# Side-chain changes in an antibody Fv directed at a phage SWIM-type domain

A surface that mixes positive charge with exposed hydrophobic groups poses an awkward problem: a binder must cover the nonpolar parts without stranding charges away from water. The site considered here, on a SWIM-type domain-containing protein from unclassified Caudoviricetes, interleaves arginines, lysines and a histidine with valine, tyrosine and tryptophan. All structures and effects described were computed, and none rests on a binding measurement.

Target sequence: MFYTIKKNSENSDYKISSFNDYETHPNNTYELKVRGRAVYCNCPASRHACRHVQMYWRTKEQSLLDKPNLIDFTNNSEMIVKPIKAFIVE

Starting Fv: VH: QVQLVQSGSELKKPGASVKVSCKASGYTFTDHLMNWVRQAPGQGLEWMGWIDPETGETTYAQGFTGRFVFSLDTSVSTAYLQISSLKAEDTAVYYCARLDEEKYGYTYDLIGFAVWGQGTTVTVSS VL: DIQMTQSPSTLSASVGDRVTITCRASQSINIYLAWYQQKPGKAPKLLIYKASNLQSGVPSRFSGSGSGTEFTLTISSLQPDDFATYYCQQYVGFLMTFGQGTKLEIK

Backbone model:
């Protein structure tokens, strides 16, 4: 399972989408709201510090929030964020 | 230290305008949302909304989407609340309050309003 | 909008009493609830954040509990300085709602 983050075209919020391997349609898509230096995710965890918020910060840290990106996060391993050629979500 | 200092009390007539200032010091102004809170005499606290000093983006609570305008002057770390077409029911104390966060790993979690201005009394009477 | 309902609206108590104030949310707010104390003519003071975390400088007789939709503020042994109005506030997702307040009065 992998993730991607894309900025909404209409506001300063982001969406985070999860995918099964080799699939082009997301399993889940959640909203990330960025206000000041805090981030909120509307996923079922409903926390400002959930895994999706962690993925946002790691993607931002690598300067990939405004570029096509892929996020791989395996159990007990480090989160890997890498650039890709094109956004895989709209 | 971290401080929010508001402008002094205002006495106005119906139909006039008022602009309340909230000067921040002791922190990076653009790091935190600035909130406005109203308290009418003898009444509870009402959240009016916030402005993001990083982006200028605003959100207004329901009931505050008309005559109330938030603005900034980041060069002097100051937030403003402007109320136009004043009505008697606008008589209240107006507070600015900073949305505070705590570091939680490499992200930030919310604390609520740990830092408040001293309040500005606006009185609207004929 | 998330509605916040406090009970009771007024509470009479004596020094030394244990008091409990309740706050209910119209939908889940997880743990993103704060409690404030306000005395006449003063700005509110943060007591508790994230439902149960004691703010720095707040006496340990104050405690908070709850998650989801039901929350309580407890003062274990009421002191003269504690007679004030108390507000809960939800702040999940950067949208705020205050409860209507609970006035704690000397009996």
């Amino acid at each position: 399972m992998f993730y991607t983050i894309k900025k909404n075209s209409e506001n300063s919020d982001y969406k985070i989408s999860s995918f099964n391997d080799y699939e082009t349609h997301p399993n889940n898509t959640y909203e990330l709201k960025v206000r000041g230096r805090a981030v909120y995710c509307n996923c079922p965890a409903s926390r400002h510090a959930c895994r999706h918020v962690q993925m946002y910060w790691r993607t931002k840290e690598q300067s990939l929030l405004d570029k096509p990106n892929l996020i791989d996060f395996t159990n007990n391993s480090e989160m890997i964020v890498k650039p890709i050629k094109a956004f895989i979500v709209e | 230290q971290v401080q929010l200092v508001q402008s002094g009390s205002e006495l106005k007539k119906p139909g006039a305008s008022v602009k309340v200032s909230c000067k921040a010091s002791g922190y990076t102004f653009t790091d935190h949302l600035m909130n406005w809170v109203r308290q009418a005499p003898g009444q509870g606290l009402e959240w009016m909304g916030w402005i993001d000093p990083e982006t200028g983006e605003t959100t207004y609570a329901q009931g505050f989407t008309g005559r109330f305008v938030f603005s900034l002057d980041t060069s002097v770390s100051t937030a403003y609340l402007q109320i136009s077409s004043l009505k008697a029911e606008d008589t209240a104390v107006y507070y600015c309050a900073r949305l505070d966060e705590e570091k939680y790993g490499y992200t930030y979690d919310l604390i609520g309003f740990a830092v408040w201005g001293q309040g500005t009394t606006v009185t609207v009477s004929s | 909008d998330i509605q916040m309902t406090q009970s009771p609206s007024t509470l009479s108590a004596s020094v030394g009493d244990r008091v409990t104030i309740t706050c209910r949310a119209s939908q889940s707010i997880n743990i993103y609830l704060a409690w404030y104390q306000q005395k006449p003519g003063k700005a509110p003071k943060l007591l508790i954040y994230k439902a149960s975390n004691l703010q720095s400088g707040v006496p340990s007789r104050f405690s908070g509990s709850g998650s989801g939709t039901e929350f309580t503020l407890t003062i274990s042994s009421l002191q003269p300085d504690d007679f004030a109005t108390y507000y809960c506030q939800q702040y999940v997702g950067f949208l705020m709602t205050f409860g209507q307040g609970t006035k704690l009065e000397i009996k």

Binder residues carry the prefix H: (heavy chain) or L: (light chain), and target residues have none. Numbering is sequential along each chain. Each mutant was compared with the template, the best design up to that point. The starting Fv could not be placed reliably on the target.

## L:Gly93→Lys

Predicted affinity was lower with L:Gly93→Lys in CDR-L3. A positive charge may be unwelcome near so basic a surface, but neither design had a dependable binding geometry against which to check this.

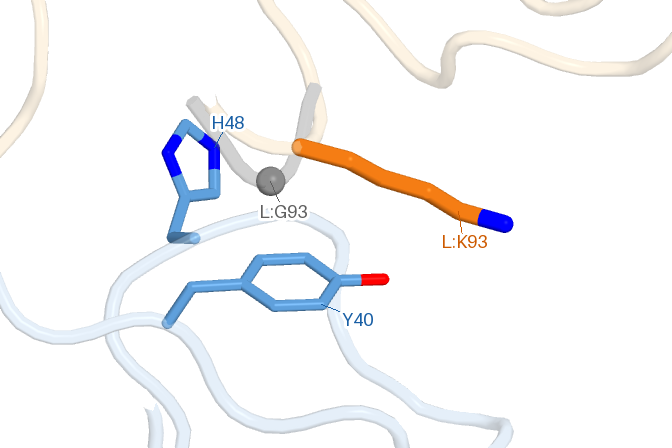
The L:Gly93→Lys change near Tyr40 and His48, with the old side chain gray, the new one orange and target residues blue. Throughout, dashed lines are the polar contacts of just the one model drawn; a bond that most other predictions lack is treated as absent in the text.

## H:Thr107→Pro + L:Asn30→Ser + L:Phe94→Met

The combination H:Thr107→Pro + L:Asn30→Ser + L:Phe94→Met lowered predicted affinity. It stiffened the CDR-H3 backbone, shortened a polar CDR-L1 side chain and removed a CDR-L3 ring. Placement remained uncertain, so no contact could account for the loss.

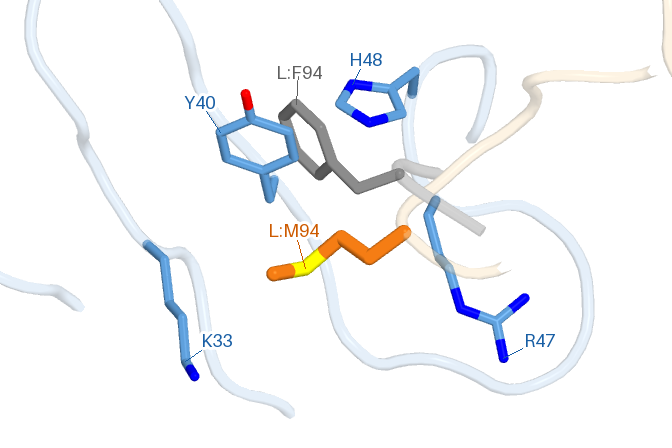
L:Phe94→Met with Lys33, Tyr40, Arg47 and His48, the old binder superposed on the new pose.

## H:Glu101→Lys

H:Glu101→Lys, a charge reversal in CDR-H3, also gave lower predicted affinity. Repulsion from the basic site was plausible, though again there was no trustworthy pose.

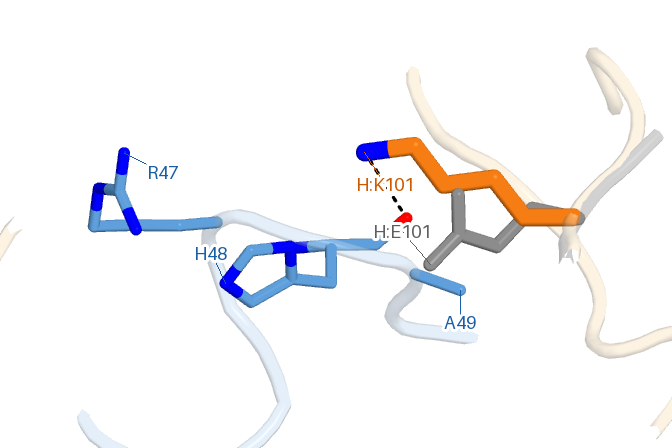
H:Glu101→Lys beside Arg47, His48 and Ala49, with the old binder overlaid on the new pose.

## H:Asp31→Trp + H:Tyr108→Val + L:Val92→Thr

With H:Asp31→Trp + H:Tyr108→Val + L:Val92→Thr, predicted affinity fell. CDR-H1 gained a ring, CDR-H3 lost one and CDR-L3 became more polar. The complex stayed ill-defined, and the starting Fv remained the template.

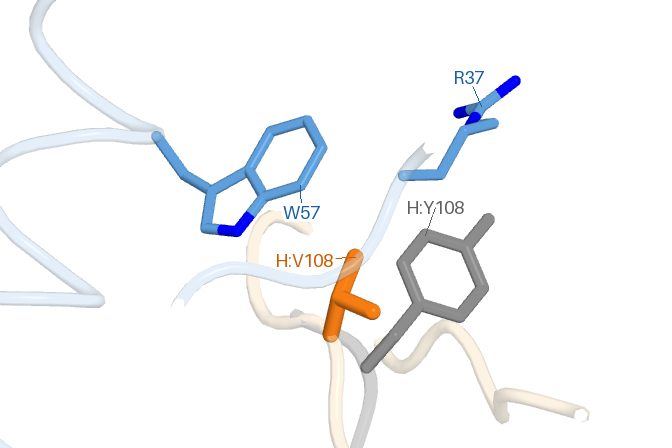
H:Tyr108→Val shown with Arg37 and Trp57.

## H:Asp31→Tyr + H:Tyr104→Ile

Predicted affinity was higher for H:Asp31→Tyr + H:Tyr104→Ile, and a well-defined pose emerged. H:Tyr31 lay against Arg37, and their backbones formed a hydrogen bond. An aromatic ring suits both the aliphatic stem and the flat charged head of arginine. H:Ile104, in CDR-H3, made no persistent target contact, but it may have influenced the loop's shape, so neither change could be credited alone. Both entered the template.

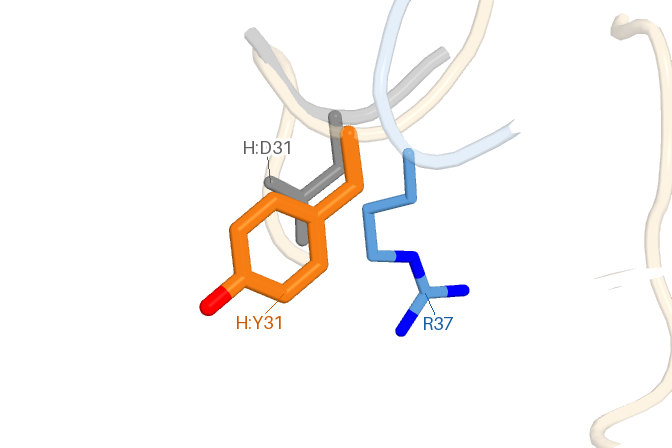
H:Asp31→Tyr next to Arg37.

## H:Tyr106→Phe

Removing a CDR-H3 hydroxyl through H:Tyr106→Phe led to lower predicted affinity. The tyrosine had only grazed Trp57, whereas the phenylalanine rested on the helical residues Gln54 and Trp57, and H:Leu110 gained contact with Ala38. This added packing did not explain the decline.

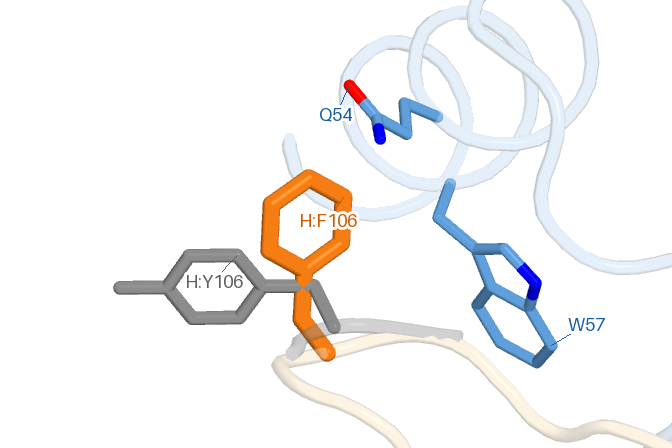
H:Tyr106→Phe against Gln54 and Trp57.

## H:Asp109→Gln + L:Val92→Leu + L:Phe94→Glu

H:Asp109→Gln + L:Val92→Leu + L:Phe94→Glu made predicted affinity far lower, and the pose became unreliable. In the template, H:Asp109 had brushed His48 and L:Val92 had leaned on Tyr40, while L:Phe94 covered Lys33, Arg35, Ala38, Val39, Tyr40 and His48. Putting a carboxylate on that partly nonpolar patch was a likely cost, although it was not tested separately.

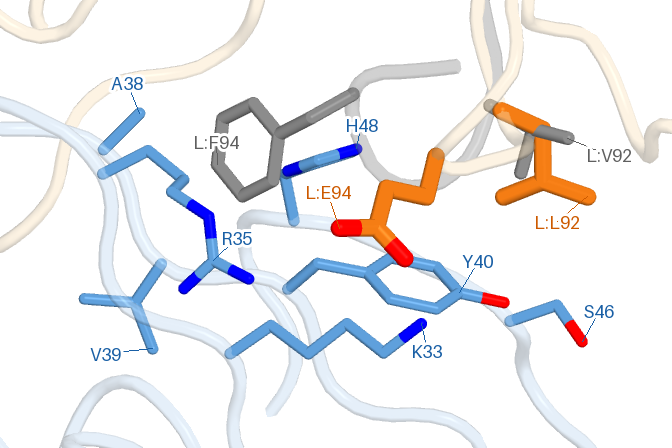
L:Phe94→Glu and L:Val92→Leu near Lys33, Arg35, Tyr40 and His48, with the mutant laid onto the earlier pose.

## L:Tyr32→Asp

The CDR-L1 change L:Tyr32→Asp lowered predicted affinity. The tyrosine had packed on His48 and hydrogen-bonded to its backbone. The aspartate instead formed a salt bridge with Arg47, as did H:Asp109, and H:Glu101 met Arg37. However, H:Leu110 and L:Gly93 lost their contacts with His48, and L:Asn30 lost its hydrogen bond to the Ala45 backbone. In this setting, the new ion pairs apparently did not repay the loosened hold around His48.

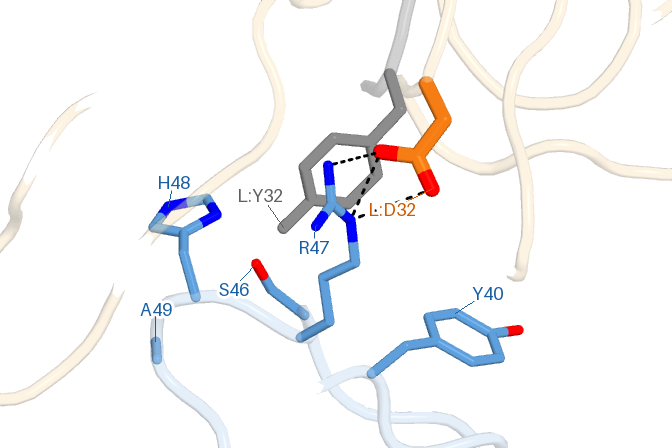
L:Tyr32→Asp with Tyr40, Arg47 and His48.

## H:Tyr106→Phe + L:Tyr32→Asp + L:Phe94→Gln

Together, H:Tyr106→Phe + L:Tyr32→Asp + L:Phe94→Gln gave higher predicted affinity, and the Fv shifted on the target. H:Phe106 now packed against His48, Val53 and Gln54, and L:Asp32 again paired with Arg47. L:Gln94 gave up the phenylalanine's broad footprint for a hydrogen bond to Asp13.

In CDR-H2, H:Glu54 gained a salt bridge with Lys60, and H:Glu57 reached Lys7 and Ser12. The backbone bond from H:Tyr31 to Arg37 was lost, as were the contacts of H:Trp50 with Arg35 and H:Asp52 with Gly36. Two of these changes had been unfavorable singly, so the gain probably depended on the new orientation, which matched more acids to the target's bases. L:Gln94 was never tested alone. All three were carried forward.

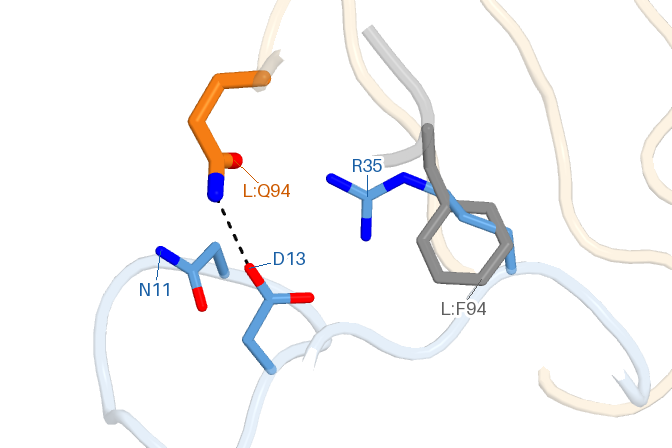
L:Phe94→Gln with Asn11, Asp13 and Arg35, the old binder superposed on the new pose.

## H:Phe106→Leu

Predicted affinity was essentially unchanged by H:Phe106→Leu. Leucine kept no stable contact where the ring had touched His48, Val53 and Gln54, suggesting that this packing was dispensable here. The template retained phenylalanine.

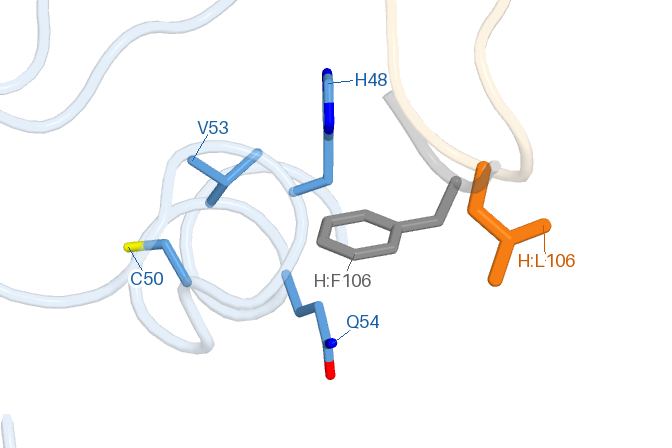
H:Phe106→Leu beside His48, Val53 and Gln54.

## H:Leu110→Ala

Trimming a CDR-H3 side chain with H:Leu110→Ala produced higher predicted affinity. Alanine gave up the leucine's packing on Arg35, Ala38 and Tyr40 but preserved the backbone hydrogen bond to Tyr40. H:Tyr108 left Ala38, while H:Leu99 settled on Arg35, H:Thr107 on Val53 and H:Trp50 on Ser12. The leucine may have propped the surfaces apart, so that a methyl group let its neighbors close in. This mutant became the template.

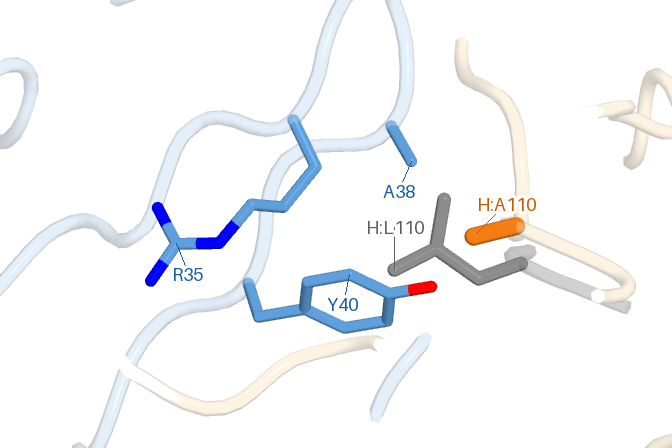
H:Leu110→Ala facing Arg35, Ala38 and Tyr40.

## H:Phe106→Arg + L:Asp32→Trp + L:Gln94→Gly

For H:Phe106→Arg + L:Asp32→Trp + L:Gln94→Gly, predicted affinity was much lower and no credible pose remained. The changes put a cation where a ring had met His48, Val53 and Gln54, removed the acid paired with Arg47, and deleted a side chain that by then rested on Asn11. The more positive binder probably suited this site poorly, but individual effects were unresolved.

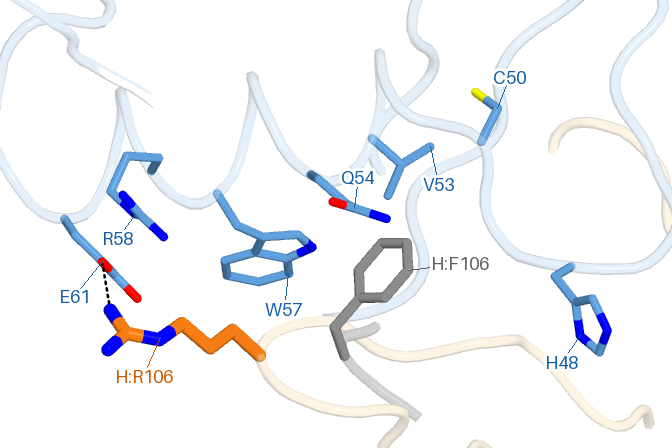
H:Phe106→Arg with His48, Val53, Gln54, Trp57 and Arg58.

## L:Val92→Tyr

L:Val92→Tyr resulted in lower predicted affinity. Valine had packed on Tyr40 and made a backbone hydrogen bond to Arg35. Tyrosine kept that bond and added both packing and a backbone bond with Lys33, while H:Asp109 paired with Arg47. Yet the Tyr40 contact disappeared, and H:Leu99 came off Arg35. The compact valine seemed to fit this strand surface better.

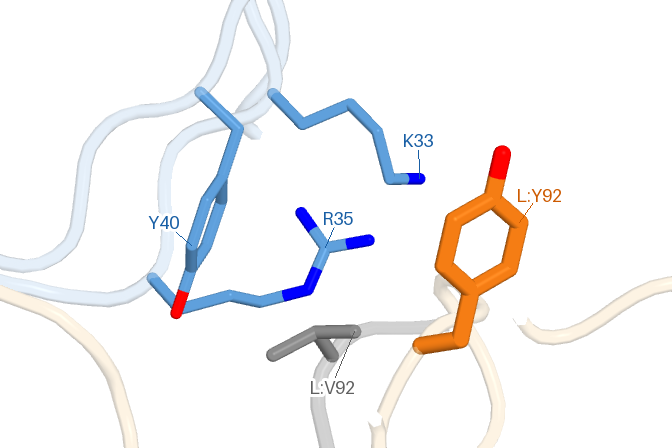
L:Val92→Tyr among Lys33, Arg35 and Tyr40.

## H:Phe106→Leu + H:Thr107→Tyr

Predicted affinity dropped sharply with H:Phe106→Leu + H:Thr107→Tyr. Leucine again failed to hold the target. H:Tyr107 spread over Ala49, Val53, Gln54 and Trp57 but lacked the threonine's hydrogen bond to Trp57, and H:Ile104 lost His48. Because the leucine had been neutral in an earlier template, the bulky tyrosine was the likelier cause, though the pair may have acted jointly.

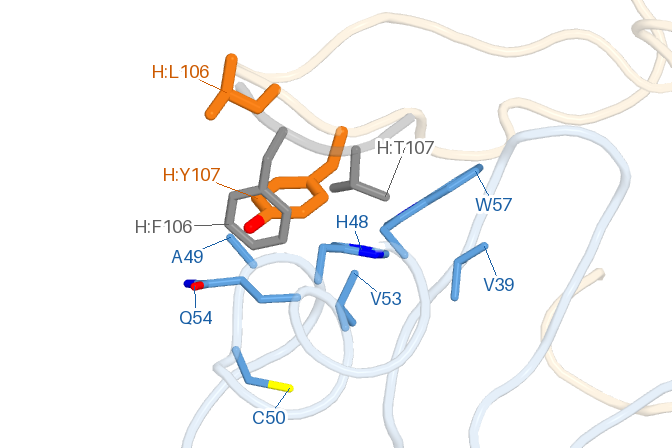
H:Thr107→Tyr and H:Phe106→Leu near His48, Ala49, Val53, Gln54 and Trp57.

## H:Glu101→Tyr

H:Glu101→Tyr left predicted affinity about the same and was not adopted. Glutamate had packed on Arg37 and formed a salt bridge with it. Tyrosine covered Arg35, Arg37 and Ala38 and hydrogen-bonded to the Arg35 backbone, while H:Leu99 lost its contact with Arg35. These gains and losses appeared to cancel.

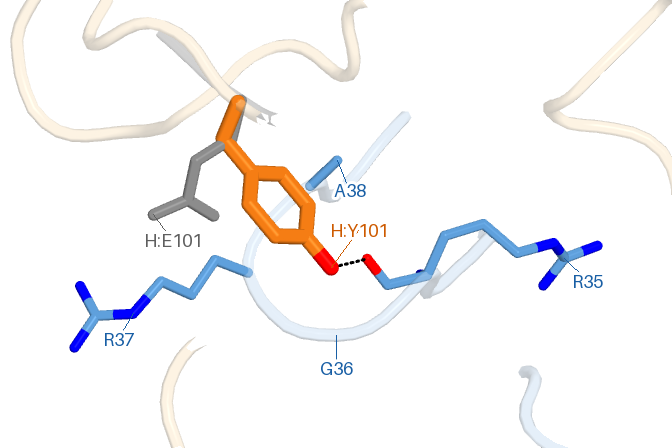
H:Glu101→Tyr with Arg35, Gly36, Arg37 and Ala38.

## H:Tyr31→Thr + H:Phe106→Ser

Far lower predicted affinity followed H:Tyr31→Thr + H:Phe106→Ser. Threonine scarcely reached Arg37, on which the tyrosine had rested. Serine exchanged the packing on His48, Val53 and Gln54 for glancing contact with Gln54 and Trp57. Small polar groups presumably left too much surface uncovered, but the loss could not be divided between the positions.

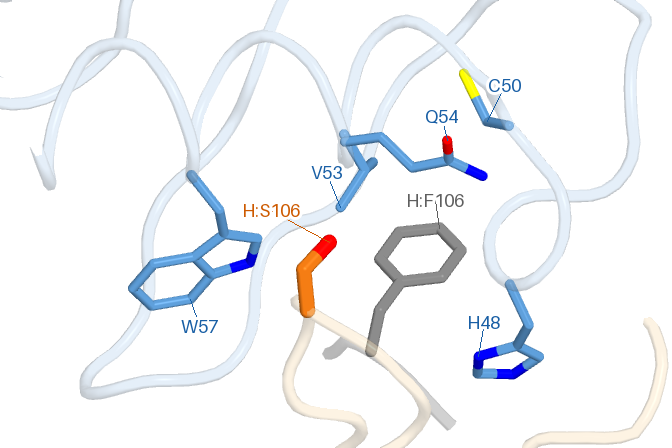
H:Phe106→Ser near His48, Val53, Gln54 and Trp57.

## H:Phe106→Tyr + L:Asp32→Tyr

Restoring two original residues, H:Phe106→Tyr + L:Asp32→Tyr, lowered predicted affinity greatly. H:Tyr106 packed on Ala49, Val53, Gln54 and Trp57 and hydrogen-bonded to the backbones of Ala49 and Cys50. L:Tyr32 lay on Tyr40 instead of pairing with Arg47. H:Tyr108 and L:Tyr91 gained backbone bonds to Val39 and Tyr40, respectively, but CDR-H2 lost its salt bridges to Lys7 and Lys60 and its packing on Ser12. The new contacts apparently could not replace the ion pairs.

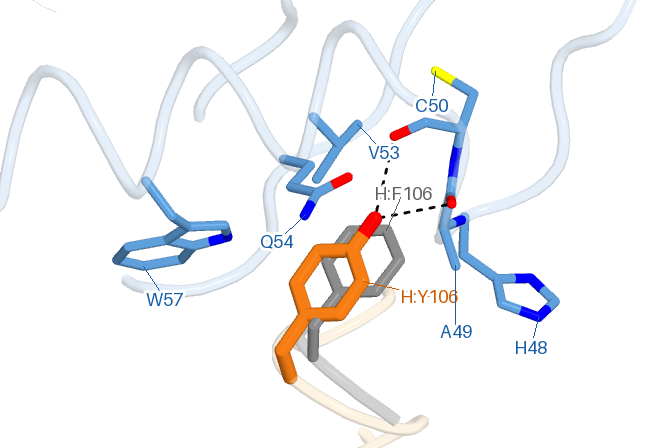
H:Phe106→Tyr with Ala49, Cys50, Val53, Gln54 and Trp57.

## H:Ile104→Tyr + H:Phe106→Tyr

With H:Ile104→Tyr + H:Phe106→Tyr, predicted affinity held roughly level, and the template was kept. H:Tyr104 packed on His48 as isoleucine had. H:Tyr106 left His48 but lay along Val53, Gln54 and Trp57 and hydrogen-bonded to the Cys50 backbone. Its tolerance here suggested that the preceding mutant had suffered mainly from losing L:Asp32.

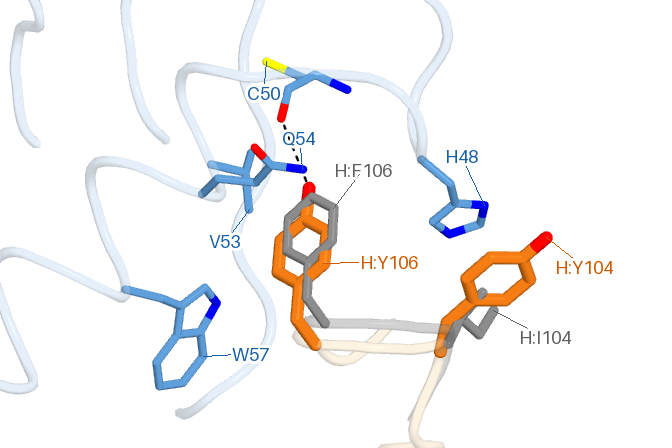
H:Phe106→Tyr and H:Ile104→Tyr with His48, Cys50, Val53, Gln54 and Trp57.

## The resulting design and the target's preferences

The best design was the H:Leu110→Ala mutant, which also carried H:Asp31→Tyr + H:Tyr104→Ile + H:Tyr106→Phe + L:Tyr32→Asp + L:Phe94→Gln. Its interface was modelled with confidence, and its predicted affinity was far higher than that of the starting Fv.

Final Fv: VH: QVQLVQSGSELKKPGASVKVSCKASGYTFTYHLMNWVRQAPGQGLEWMGWIDPETGETTYAQGFTGRFVFSLDTSVSTAYLQISSLKAEDTAVYYCARLDEEKIGFTYDAIGFAVWGQGTTVTVSS VL: DIQMTQSPSTLSASVGDRVTITCRASQSINIDLAWYQQKPGKAPKLLIYKASNLQSGVPSRFSGSGSGTEFTLTISSLQPDDFATYYCQQYVGQLMTFGQGTKLEIK

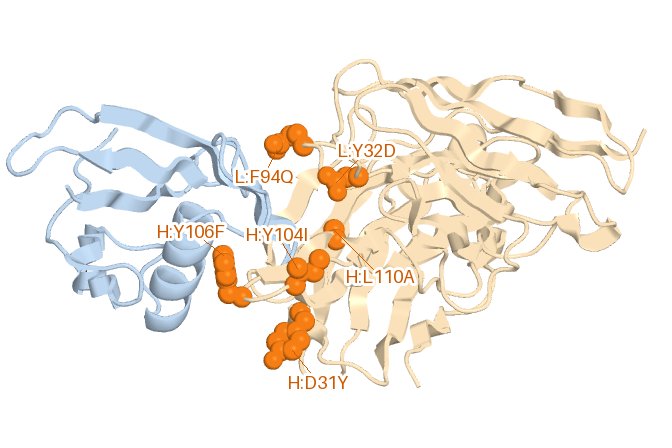
The whole final complex, with the target pale blue, the binder pale orange and side chains that differ from the start as orange spheres.

The predictions favored acids placed to meet the target's bases: L:Asp32 at Arg47, H:Glu54 at Lys60 and H:Glu57 at Lys7. L:Asp32 was favored only in the shifted orientation, which arrived together with H:Phe106 and the neutral, polar L:Gln94. Arg37 was served by the rings of H:Tyr31 and H:Tyr108 and by H:Glu101, where tyrosine did equally well.

Along the strand bearing Arg35 and Tyr40, the models preferred compact residues, H:Ala110 and L:Val92, whose backbones supplied hydrogen bonds, as did that of L:Gly93. Around His48 and the Val53–Trp57 helix, they favored the small, hydrogen-bonding H:Thr107 beside largely nonpolar residues, with isoleucine or tyrosine at H:104 and phenylalanine, leucine or tyrosine at H:106.

The predictions argued against added positive charge, extra bulk at H:110, L:92 and probably H:107, and shrinking H:31 and H:106 together to small polar residues. A residue's own extra contacts were a poor guide, because they often came at the expense of contacts elsewhere in the interface.